# Binder changes against an Anaeramoeba flamelloides BRCT domain-containing protein

The target is the BRCT domain-containing protein from Anaeramoeba flamelloides, shown here as a sequence that may be one domain of it.

Target: MFTGQIVVLSKDLSEYKEWVKSQGAEVKIRLSKNTDYFILTVKAAEGLISRIETAKKNKTKVVVDDFIKECKETNTLADFRDFEIEIEEVEESETDSEPETTERGRTNTTEPDKSRKQTKK

Starting design, an antibody Fv: VH: QVKLQQSGAEFVKAGASVKLSCKTSGYRPTHSDVHWVKQSPGQGLEWIGEIRLYNGNTNYNQKFKGKATLTVDKSSSTAYMHLNSLTSEDSAVYYCTSFYIRSASWGQGTTVTVSS VL: DIELTQSPLSLPVSLGDQASISCTSSQSLLDSFGVLDLHWYLQKPGQSPKLLIYTASNRASGVPDRFSGSGSGTDFTLKISRVEAADLGIYFCSQRLQTPLTFGGGTKLEIK

Predicted structure:
Amino acid sequence: MFTGQIVVLSKDLSEYKEWVKSQGAEVKIRLSKNTDYFILTVKAAEGLISRIETAKKNKTKVVVDDFIKECKETNTLADFRDFEIEIEEVEESETDSEPETTERGRTNTTEPDKSRKQTKK
Amino acid sequence: QVKLQQSGAEFVKAGASVKLSCKTSGYRPTHSDVHWVKQSPGQGLEWIGEIRLYNGNTNYNQKFKGKATLTVDKSSSTAYMHLNSLTSEDSAVYYCTSFYIRSASWGQGTTVTVSS
Amino acid sequence: DIELTQSPLSLPVSLGDQASISCTSSQSLLDSFGVLDLHWYLQKPGQSPKLLIYTASNRASGVPDRFSGSGSGTDFTLKISRVEAADLGIYFCSQRLQTPLTFGGGTKLEIK
């Protein structure tokens, strides 16, 4: 059911790797513009927001792990749209003093990722 | 965003049982399991367990095994928690909650008051 | 189980003060994706908990920038630069790294 498809799984989904291969997929470790499916847990998605946004721009089908569970349980390809991850934009918070200075390239610190990568709309 | 609407307050006698509900709207496979949390003044917040709305799979805090039973009605997208053999220690506010990317939704809570 | 210890348990302030709340975990909260699985909630009187900070340092939607979170591994801090009346209530830290999910004991932010 995944013949000719390039699939990337988040590392917490390694138990599905062999099954997905058995369905004709080529399982890769890294996302590329050729990736057809990026499958991850909601947990993993919180750490991969920037990569999810890039994958969606490349028309990769970005879906939650319940997609693969449904496919396996029914032995049919589920509609990926029922499982597609959507990332809502975070509203700009009001500031107590002056406007946010994030537009000034405060990101010149090369390691802003001690917690999470920020997403933009 | 998912919305969680909980059932009304419960006033019950010790030894009885109660079934609390948590109706979801806007819930999708991309949301976490529905979690249940107990809040008592002396013990703060305690995780009871979780249930997957789509298949009814549960995972319980060992502390609450035998006390709480989680079920789901898939057609109404409603999670339930059954509490049995109630004692005064079960008097608390019970929340349902579901997490998703960059957010969390909590029900308004259901107060359970157990009288002797 | 992962234990979360908050300090202080009660934090009396005057409006406009800085406030700082600590949360210490019995284990590292860094997950395999490089995410710190520590979240902060505010519970106002008579209300359910409301998410303020997810993944240690990211503000939830609509949360003012006077709230900031920081930390690494096991030690986490929530700061409020200028306390307003709307900020009063009980603050909880929480982890979702593993089950059972656990919460800190709470910090009550109250007027002196």

The structures and the verdicts on binding below are all computed predictions, and no experiment stands behind them. H: and L: mark the binder's heavy and light chains, each numbered sequentially along the sequence shown; residues without a prefix belong to the target.

## H:T30V, L:G34P and L:S61R

Three changes were made to the starting design. In CDR-H1, H:T30 lay against V64 and I85. In CDR-L1, L:G34 only grazed K114, and in CDR-L2, L:S61 only grazed V90 and E91.

The calculation saw no real difference, so the starting design remained the best design so far. H:V30 kept V64 and I85 and added F83, while L:R61 formed a salt bridge with E88. L:P34 had no lasting contact. The pose also shifted, and contacts elsewhere were lost, including that of H:R102 with V90. These losses may have offset the new salt bridge.

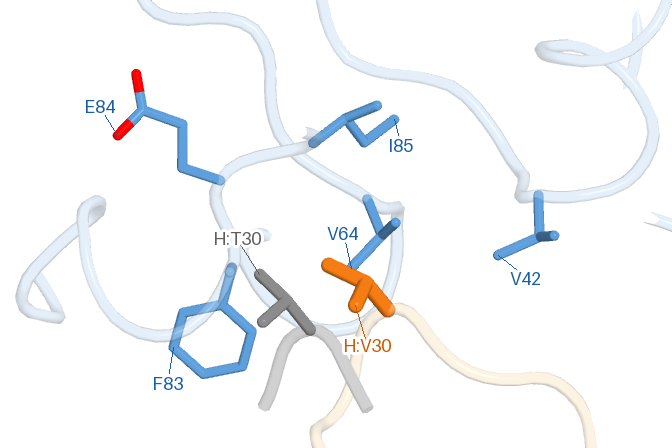
Close-up of H:T30V, with the old side chain in gray, the new one in orange and target residues V42, V64, F83, E84 and I85 in blue. Each close-up shows one of several predicted models, with close polar atoms joined by dashes; a bond that most other predictions lack is treated as absent in the text.

## H:P29R and H:N55S

This design also began from the starting design. H:P29, in CDR-H1, rested against D66 and F83. H:N55, in CDR-H2, had no lasting contact with the target.

The pair is favored by the calculation and became the best design so far, so both changes were carried forward. H:R29 formed a salt bridge with E70 and lay against D82 and F83, whereas H:S55 still made no lasting contact. A positive side chain plausibly suits this acidic stretch of the target better than proline does. The two changes were not separated, however, and the pose shifted as well.

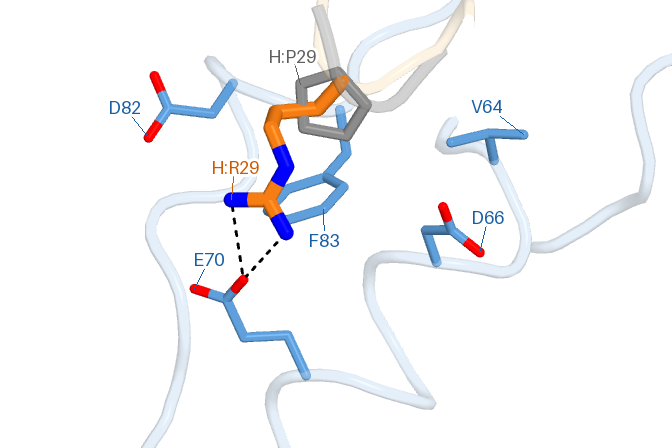
Close-up of H:P29R with target residues V64, D66, E70, D82 and F83.

## H:R102I

The next change replaced an arginine in CDR-H3. H:R102 lay against I49, I87 and V90, its side chain hydrogen-bonded to the backbone of E88, and its own backbone hydrogen-bonded to E46.

The isoleucine version underperforms in silico, and H:R102 was kept. H:I102 merely brushed I49, I87 and E88, and both hydrogen bonds disappeared. The likely reason is that isoleucine's side chain cannot hydrogen-bond, so it could not replace arginine's link to E88.

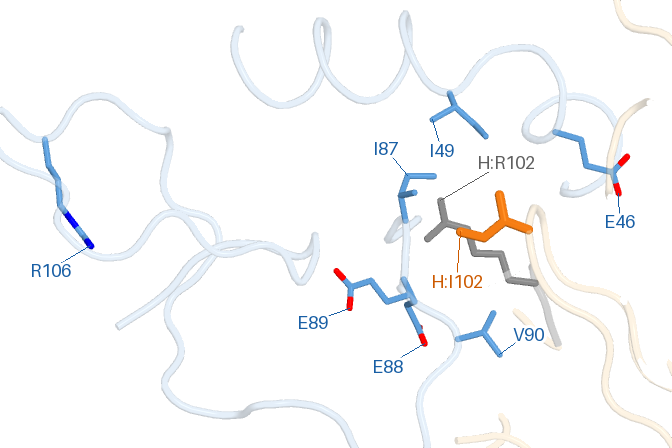
Close-up of H:R102I with target residues E46, I49, I87, E88, E89, V90 and R106.

## L:S32H

In CDR-L1, L:S32 made a hydrogen bond to K11 through its backbone. Here it was changed to histidine in the best design so far.

The prediction was level with the best design so far, which stayed in place. L:H32 lay against K11 but no longer made the backbone hydrogen bond. One contact may simply have compensated for the other.

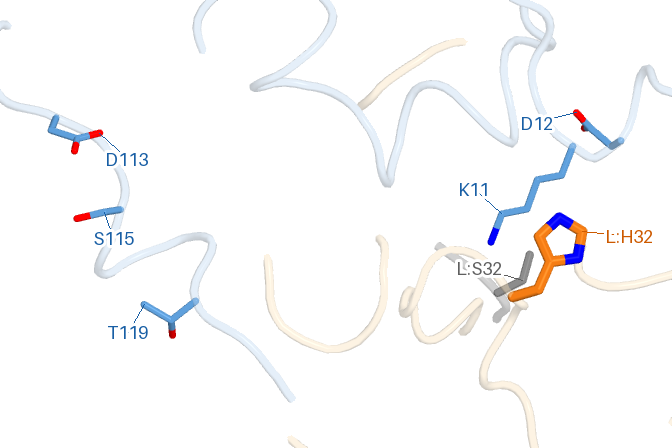
Close-up of L:S32H with target residues K11, D12, D113, S115 and T119.

## H:R28F and L:R96Q

This design changed one arginine in each chain. In CDR-H1, the side chain of H:R28 hydrogen-bonded to the backbone of E84. In CDR-L3, L:R96 came only lightly against K43.

The result was a large predicted loss, and neither change was kept. H:F28 found no lasting contact, L:Q96 still touched K43 only lightly, and the binder settled in a different pose. Phenylalanine cannot replace arginine's charge or hydrogen bonding, which may have contributed, but the two changes cannot be told apart here.

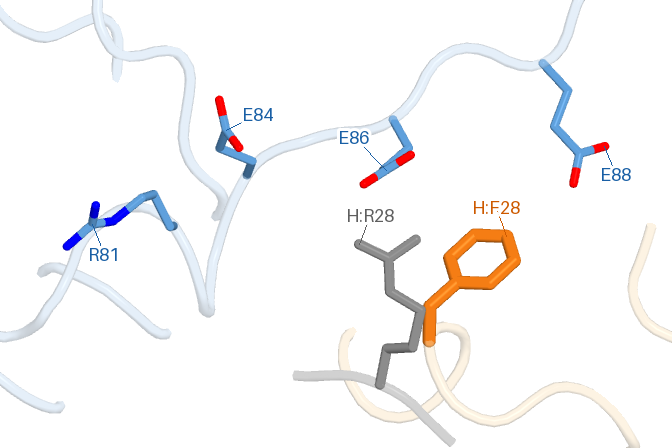
Close-up of H:R28F with target residues R81, E84, E86 and E88.

## L:N58D

L:N58, in CDR-L2, sat at the edge of the interface, in slight contact with T107. It was changed to aspartate in the best design so far.

The calculation placed this design about level, and the asparagine stayed. L:D58 lightly touched R106 instead, and the pose shifted. Opposite charges could attract here, but so slight a contact gives little reason to expect a clear effect.

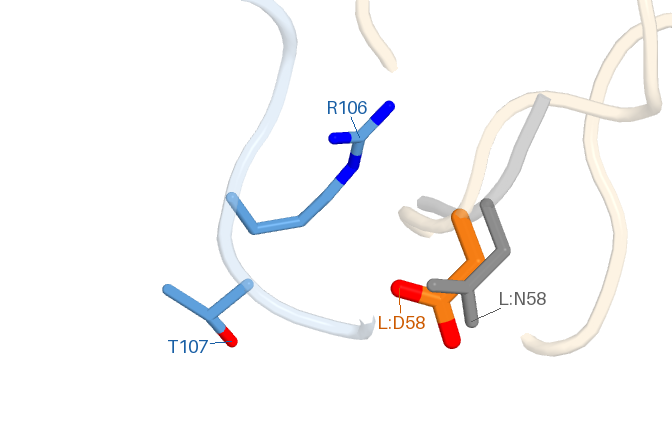
Close-up of L:N58D with target residues R106 and T107.

## L:D31N

L:D31, in CDR-L1, made only slight contact with K43. The change to asparagine removed its negative charge and kept a similar size.

This design is predicted to bind better, and it became the best design so far, with L:N31 carried forward. The new residue touched K43 as lightly as the old one had. Elsewhere, H:T30 regained I85 and L:S61 came to rest against V90, while H:R102 lost I49 and L:F33 lost L48. These mixed contacts do not explain the gain.

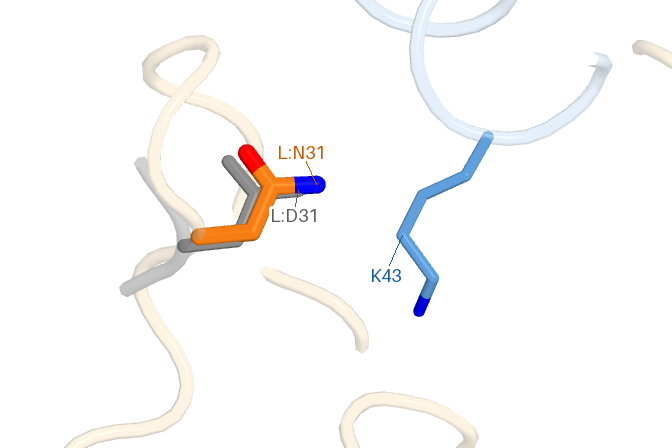
Close-up of L:D31N with target residue K43, the old binder laid onto the new pose.

## H:R29L and L:R96H

Two arginines were changed in the best design so far. In CDR-H1, H:R29 held a salt bridge with E70 and lay against F83. In CDR-L3, L:R96 hydrogen-bonded to K43 through its backbone.

The pair is disfavored by the calculation, and both arginines stayed. H:L29 had no lasting contact, while L:H96 kept the backbone hydrogen bond. H:Y54 gained a hydrogen bond to E70, but H:I101 lost its contact with E46. Leucine's lack of charge is a plausible reason for the loss, although the histidine change may have contributed.

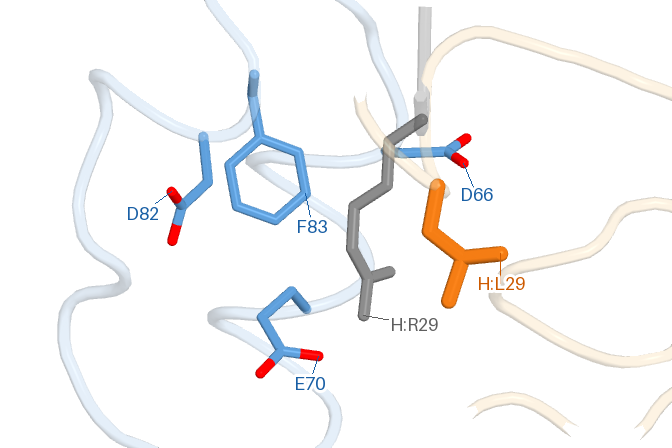
Close-up of H:R29L with target residues D66, E70, D82 and F83.

## H:R28K, H:R102S and L:S61Y

This design changed three loop residues. The side chain of H:R28 hydrogen-bonded to the backbone of E84. That of H:R102 did the same with E88, and the residue also lay against V90. L:S61 rested against V90, its side chain hydrogen-bonded to the backbone of E91.

The combination is predicted to bind worse, so none of the three was carried forward. H:K28 only skimmed D82 and E86, H:S102 made no lasting contact, and L:Y61 lay against E91 without the hydrogen bond. Serine is much shorter than arginine, which may explain the empty space at 102. How much each change cost is unknown.

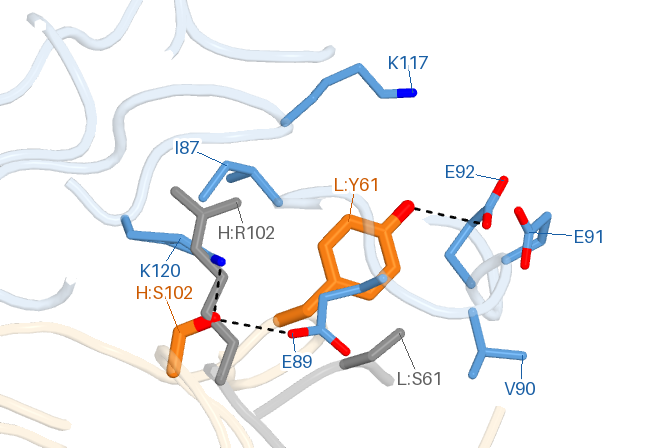
Close-up of H:R102S and L:S61Y with target residues I87, E89, V90, E91, E92, K117 and K120.

## L:V35D

L:V35, in CDR-L1, made light contact with E46 and G47. This single change put an acidic side chain there.

The design suffered a large predicted loss, and the valine was kept. L:D35 touched the same two residues just as lightly, but the pose shifted and L:S61 lost its contacts with V90 and E91. A negative charge placed beside E46 would probably be repelled.

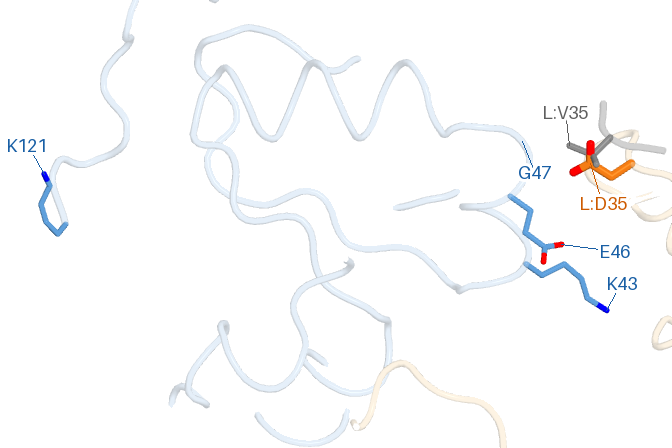
Close-up of L:V35D with target residues K43, E46, G47 and K121.

## H:R52N, L:N31Q and L:R96N

Three positions changed together in the best design so far. In CDR-H2, H:R52 formed a salt bridge with D66. In the light chain, L:N31 lightly touched K43, and L:R96 hydrogen-bonded to K43 through its backbone.

This design underperforms in silico, and all three changes were dropped. H:N52 only brushed D66. The side chain of L:Q31 gained a hydrogen bond to the backbone of K43, and L:N96 kept the backbone bond. Loss of the salt bridge to D66 is a plausible cause, but the design does not isolate it.

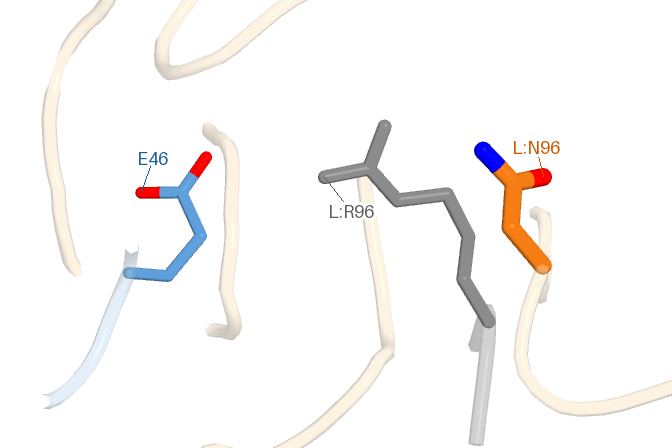
Close-up of L:R96N with target residue E46.

## H:R102W

CDR-H3 was changed again, with tryptophan at 102. H:R102 was lying against V90, its side chain hydrogen-bonded to the backbone of E88.

The calculation gave a large predicted loss, and the arginine remained. H:W102 did pack against I49 and I87, but both of the arginine's contacts were gone. H:R28 gained a salt bridge with E86, while H:I101 lost I87 and L:S61 lost V90 and E91. The bulk of tryptophan may have disturbed its surroundings more than its own contacts repaid.

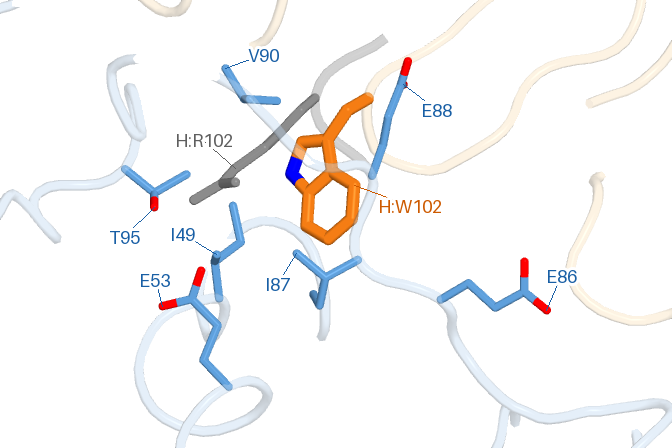
Close-up of H:R102W with target residues I49, E53, E86, I87, E88, V90 and T95.

## H:T30S and L:S32F

One CDR-H1 residue and one CDR-L1 residue were changed. H:T30 lay against V64 and I85, and L:S32 hydrogen-bonded to K11 through its backbone.

The pair is predicted to bind worse, and both original residues stayed. H:S30 touched V64 and F83, and its side chain hydrogen-bonded to the backbone of E84, but it lost I85. L:F32 lay against K11 without the backbone hydrogen bond. H:R28 even gained a salt bridge with E86, so the contacts leave the loss only partly explained.

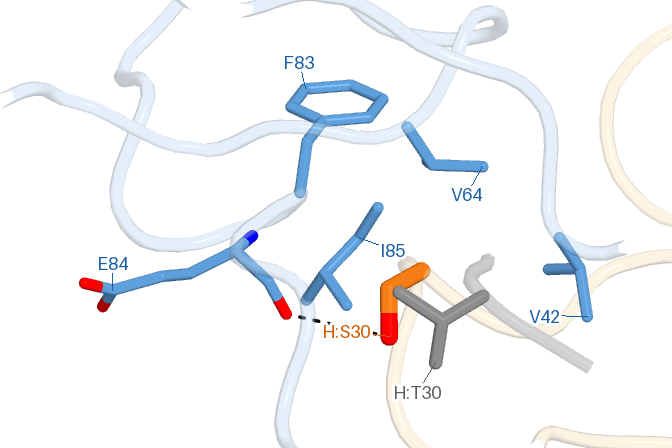
Close-up of H:T30S with target residues V42, V64, F83, E84 and I85.

## H:D33F, H:R52H and H:Y54H

Three heavy-chain changes were made to the best design so far. H:D33, in CDR-H1, and H:Y54, in CDR-H2, had no lasting contact with the target. H:R52, also in CDR-H2, held a salt bridge with D66.

Together they outperform the previous best in silico, and all three were carried forward. H:H52 replaced the salt bridge with a hydrogen bond to D66, H:H54 lightly touched E70, and H:F33 still made no lasting contact. H:S32 also gained a hydrogen bond to D66, and H:Y100 came against V42. Removing an acid from a loop that faces acidic residues may have helped, but no single change can be given the credit.

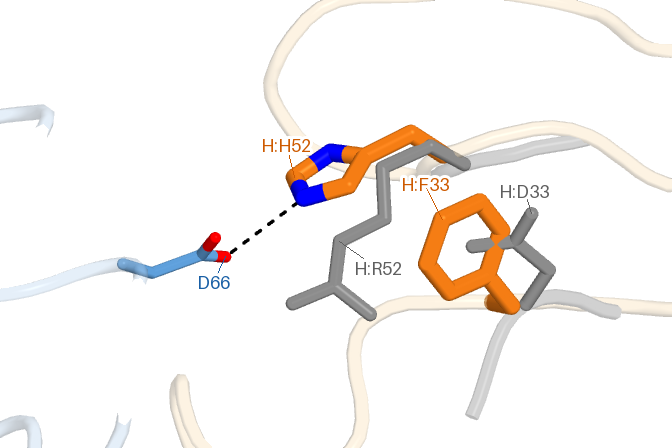
Close-up of H:R52H and H:D33F with target residue D66.

## L:F33L

L:F33, in CDR-L1, lay against S10, K11, D12 and A44. Leucine took its place in the new best design so far.

The change is disfavored by the calculation, and the phenylalanine was kept. L:L33 held on to K11 and A44 but lost S10 and D12. L:L97 gained a backbone hydrogen bond to K43, while L:S32 lost the one to K11. Leucine is smaller and not aromatic, which probably left this patch less well covered.

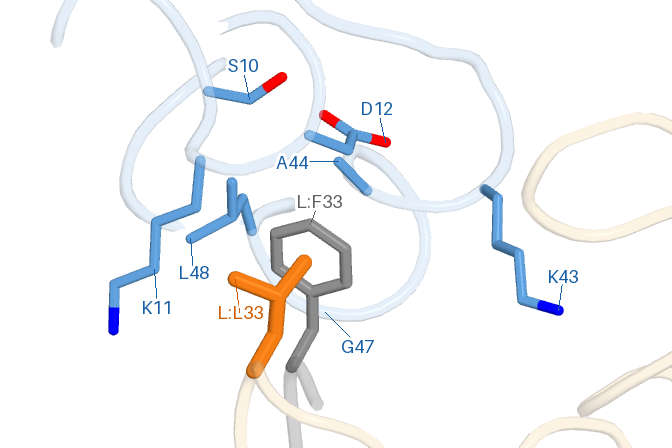
Close-up of L:F33L with target residues S10, K11, D12, K43, A44, G47 and L48.

## H:S32A

In CDR-H1, H:S32 hydrogen-bonded to D66. The change to alanine removed the polar group responsible.

The result was a predicted gain, and H:A32 was carried forward in a new best design so far. Alanine only grazed D66, but H:R29 now formed a salt bridge with it. H:R28 lost its hydrogen bond to the backbone of R81, and H:T30 lost F83. The charged pairing at D66 may have more than made up for the lost hydrogen bond.

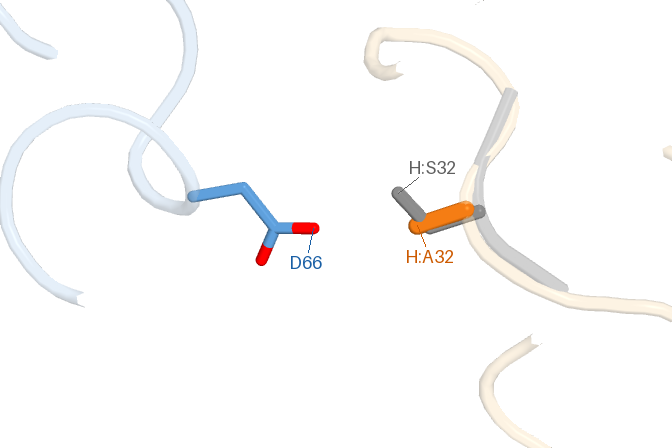
Close-up of H:S32A with target residue D66.

## H:Y100Q, L:S32D and L:F33Y

Three changes were made to this latest best design. H:Y100, in CDR-H3, lay against V42 and E88, its side chain hydrogen-bonded to the backbone of E86. L:S32 held K11 through its backbone, and L:F33 covered S10, K11, D12 and A44.

The calculation returned a large predicted loss, and none of the changes was kept. H:Q100 only brushed E46 and E88, and L:D32 only brushed K11. L:Y33 gained hydrogen bonds to D12 and the backbone of K11, yet H:R29 lost its salt bridge with D66. Glutamine lacks tyrosine's aromatic ring, a possible reason for the weaker contact at 100, but the three effects cannot be separated.

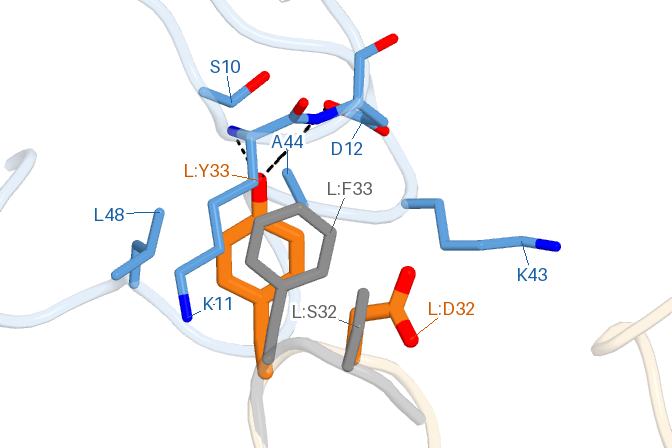
Close-up of L:F33Y and L:S32D with target residues S10, K11, D12, K43, A44 and L48.

## The overall best design

The overall best design is the one reached with H:S32A. It carries H:P29R, H:A32, H:D33F, H:R52H, H:Y54H, H:N55S and L:D31N, and its predicted advantage over the starting design is large.

Overall best design: VH: QVKLQQSGAEFVKAGASVKLSCKTSGYRRTHAFVHWVKQSPGQGLEWIGEIHLHSGNTNYNQKFKGKATLTVDKSSSTAYMHLNSLTSEDSAVYYCTSFYIRSASWGQGTTVTVSS VL: DIELTQSPLSLPVSLGDQASISCTSSQSLLNSFGVLDLHWYLQKPGQSPKLLIYTASNRASGVPDRFSGSGSGTDFTLKISRVEAADLGIYFCSQRLQTPLTFGGGTKLEIK

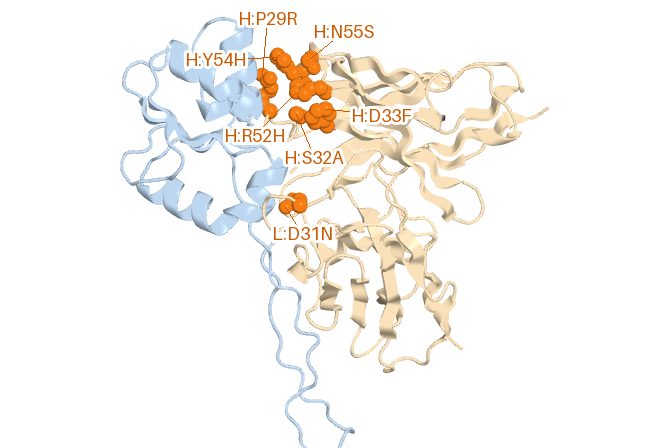
The whole complex, with the target in pale blue, the binder in pale orange and the side chains that differ from the start shown as orange spheres.

## What this target wants from a binder

The predictions favor a heavy chain that brings positive and polar side chains to the target's acidic surface. Arginine at H:29 reaches D66 and E70; it arrived in a favored pair, and its replacement by leucine was part of a disfavored one. Arginine at H:28 also looks worth keeping, although phenylalanine and lysine were tried only alongside other changes. At H:52, histidine appeared in a favored combination and asparagine in a disfavored one, so a polar link to D66 seems useful but is not proven. Alanine at H:32 was favored on its own.

The clearest requirement is arginine at H:102, which combines contact with I49, I87 and V90 and hydrogen bonding to E88. Isoleucine and tryptophan each failed alone in the calculation, and serine failed in a combination. Tyrosine at H:100 is probably valuable too, on less certain evidence.

In the light chain, the predictions favor phenylalanine at L:33 against S10, K11, D12 and A44. Leucine alone was worse, and tyrosine was part of a much worse combination. L:32 tolerated histidine, while phenylalanine and aspartate there appeared only in disfavored combinations. Asparagine was preferred to aspartate at L:31, for reasons the contacts do not show. L:R96, which pairs with E46 in the overall best design, is prudent to keep, since every design that replaced it was worse, though always with other changes.

The clearest thing to avoid is a new acid beside the target's own acids, as at L:35 near E46. It also seems unwise to trade a residue that both packs and hydrogen-bonds for one that is merely greasier or bulkier.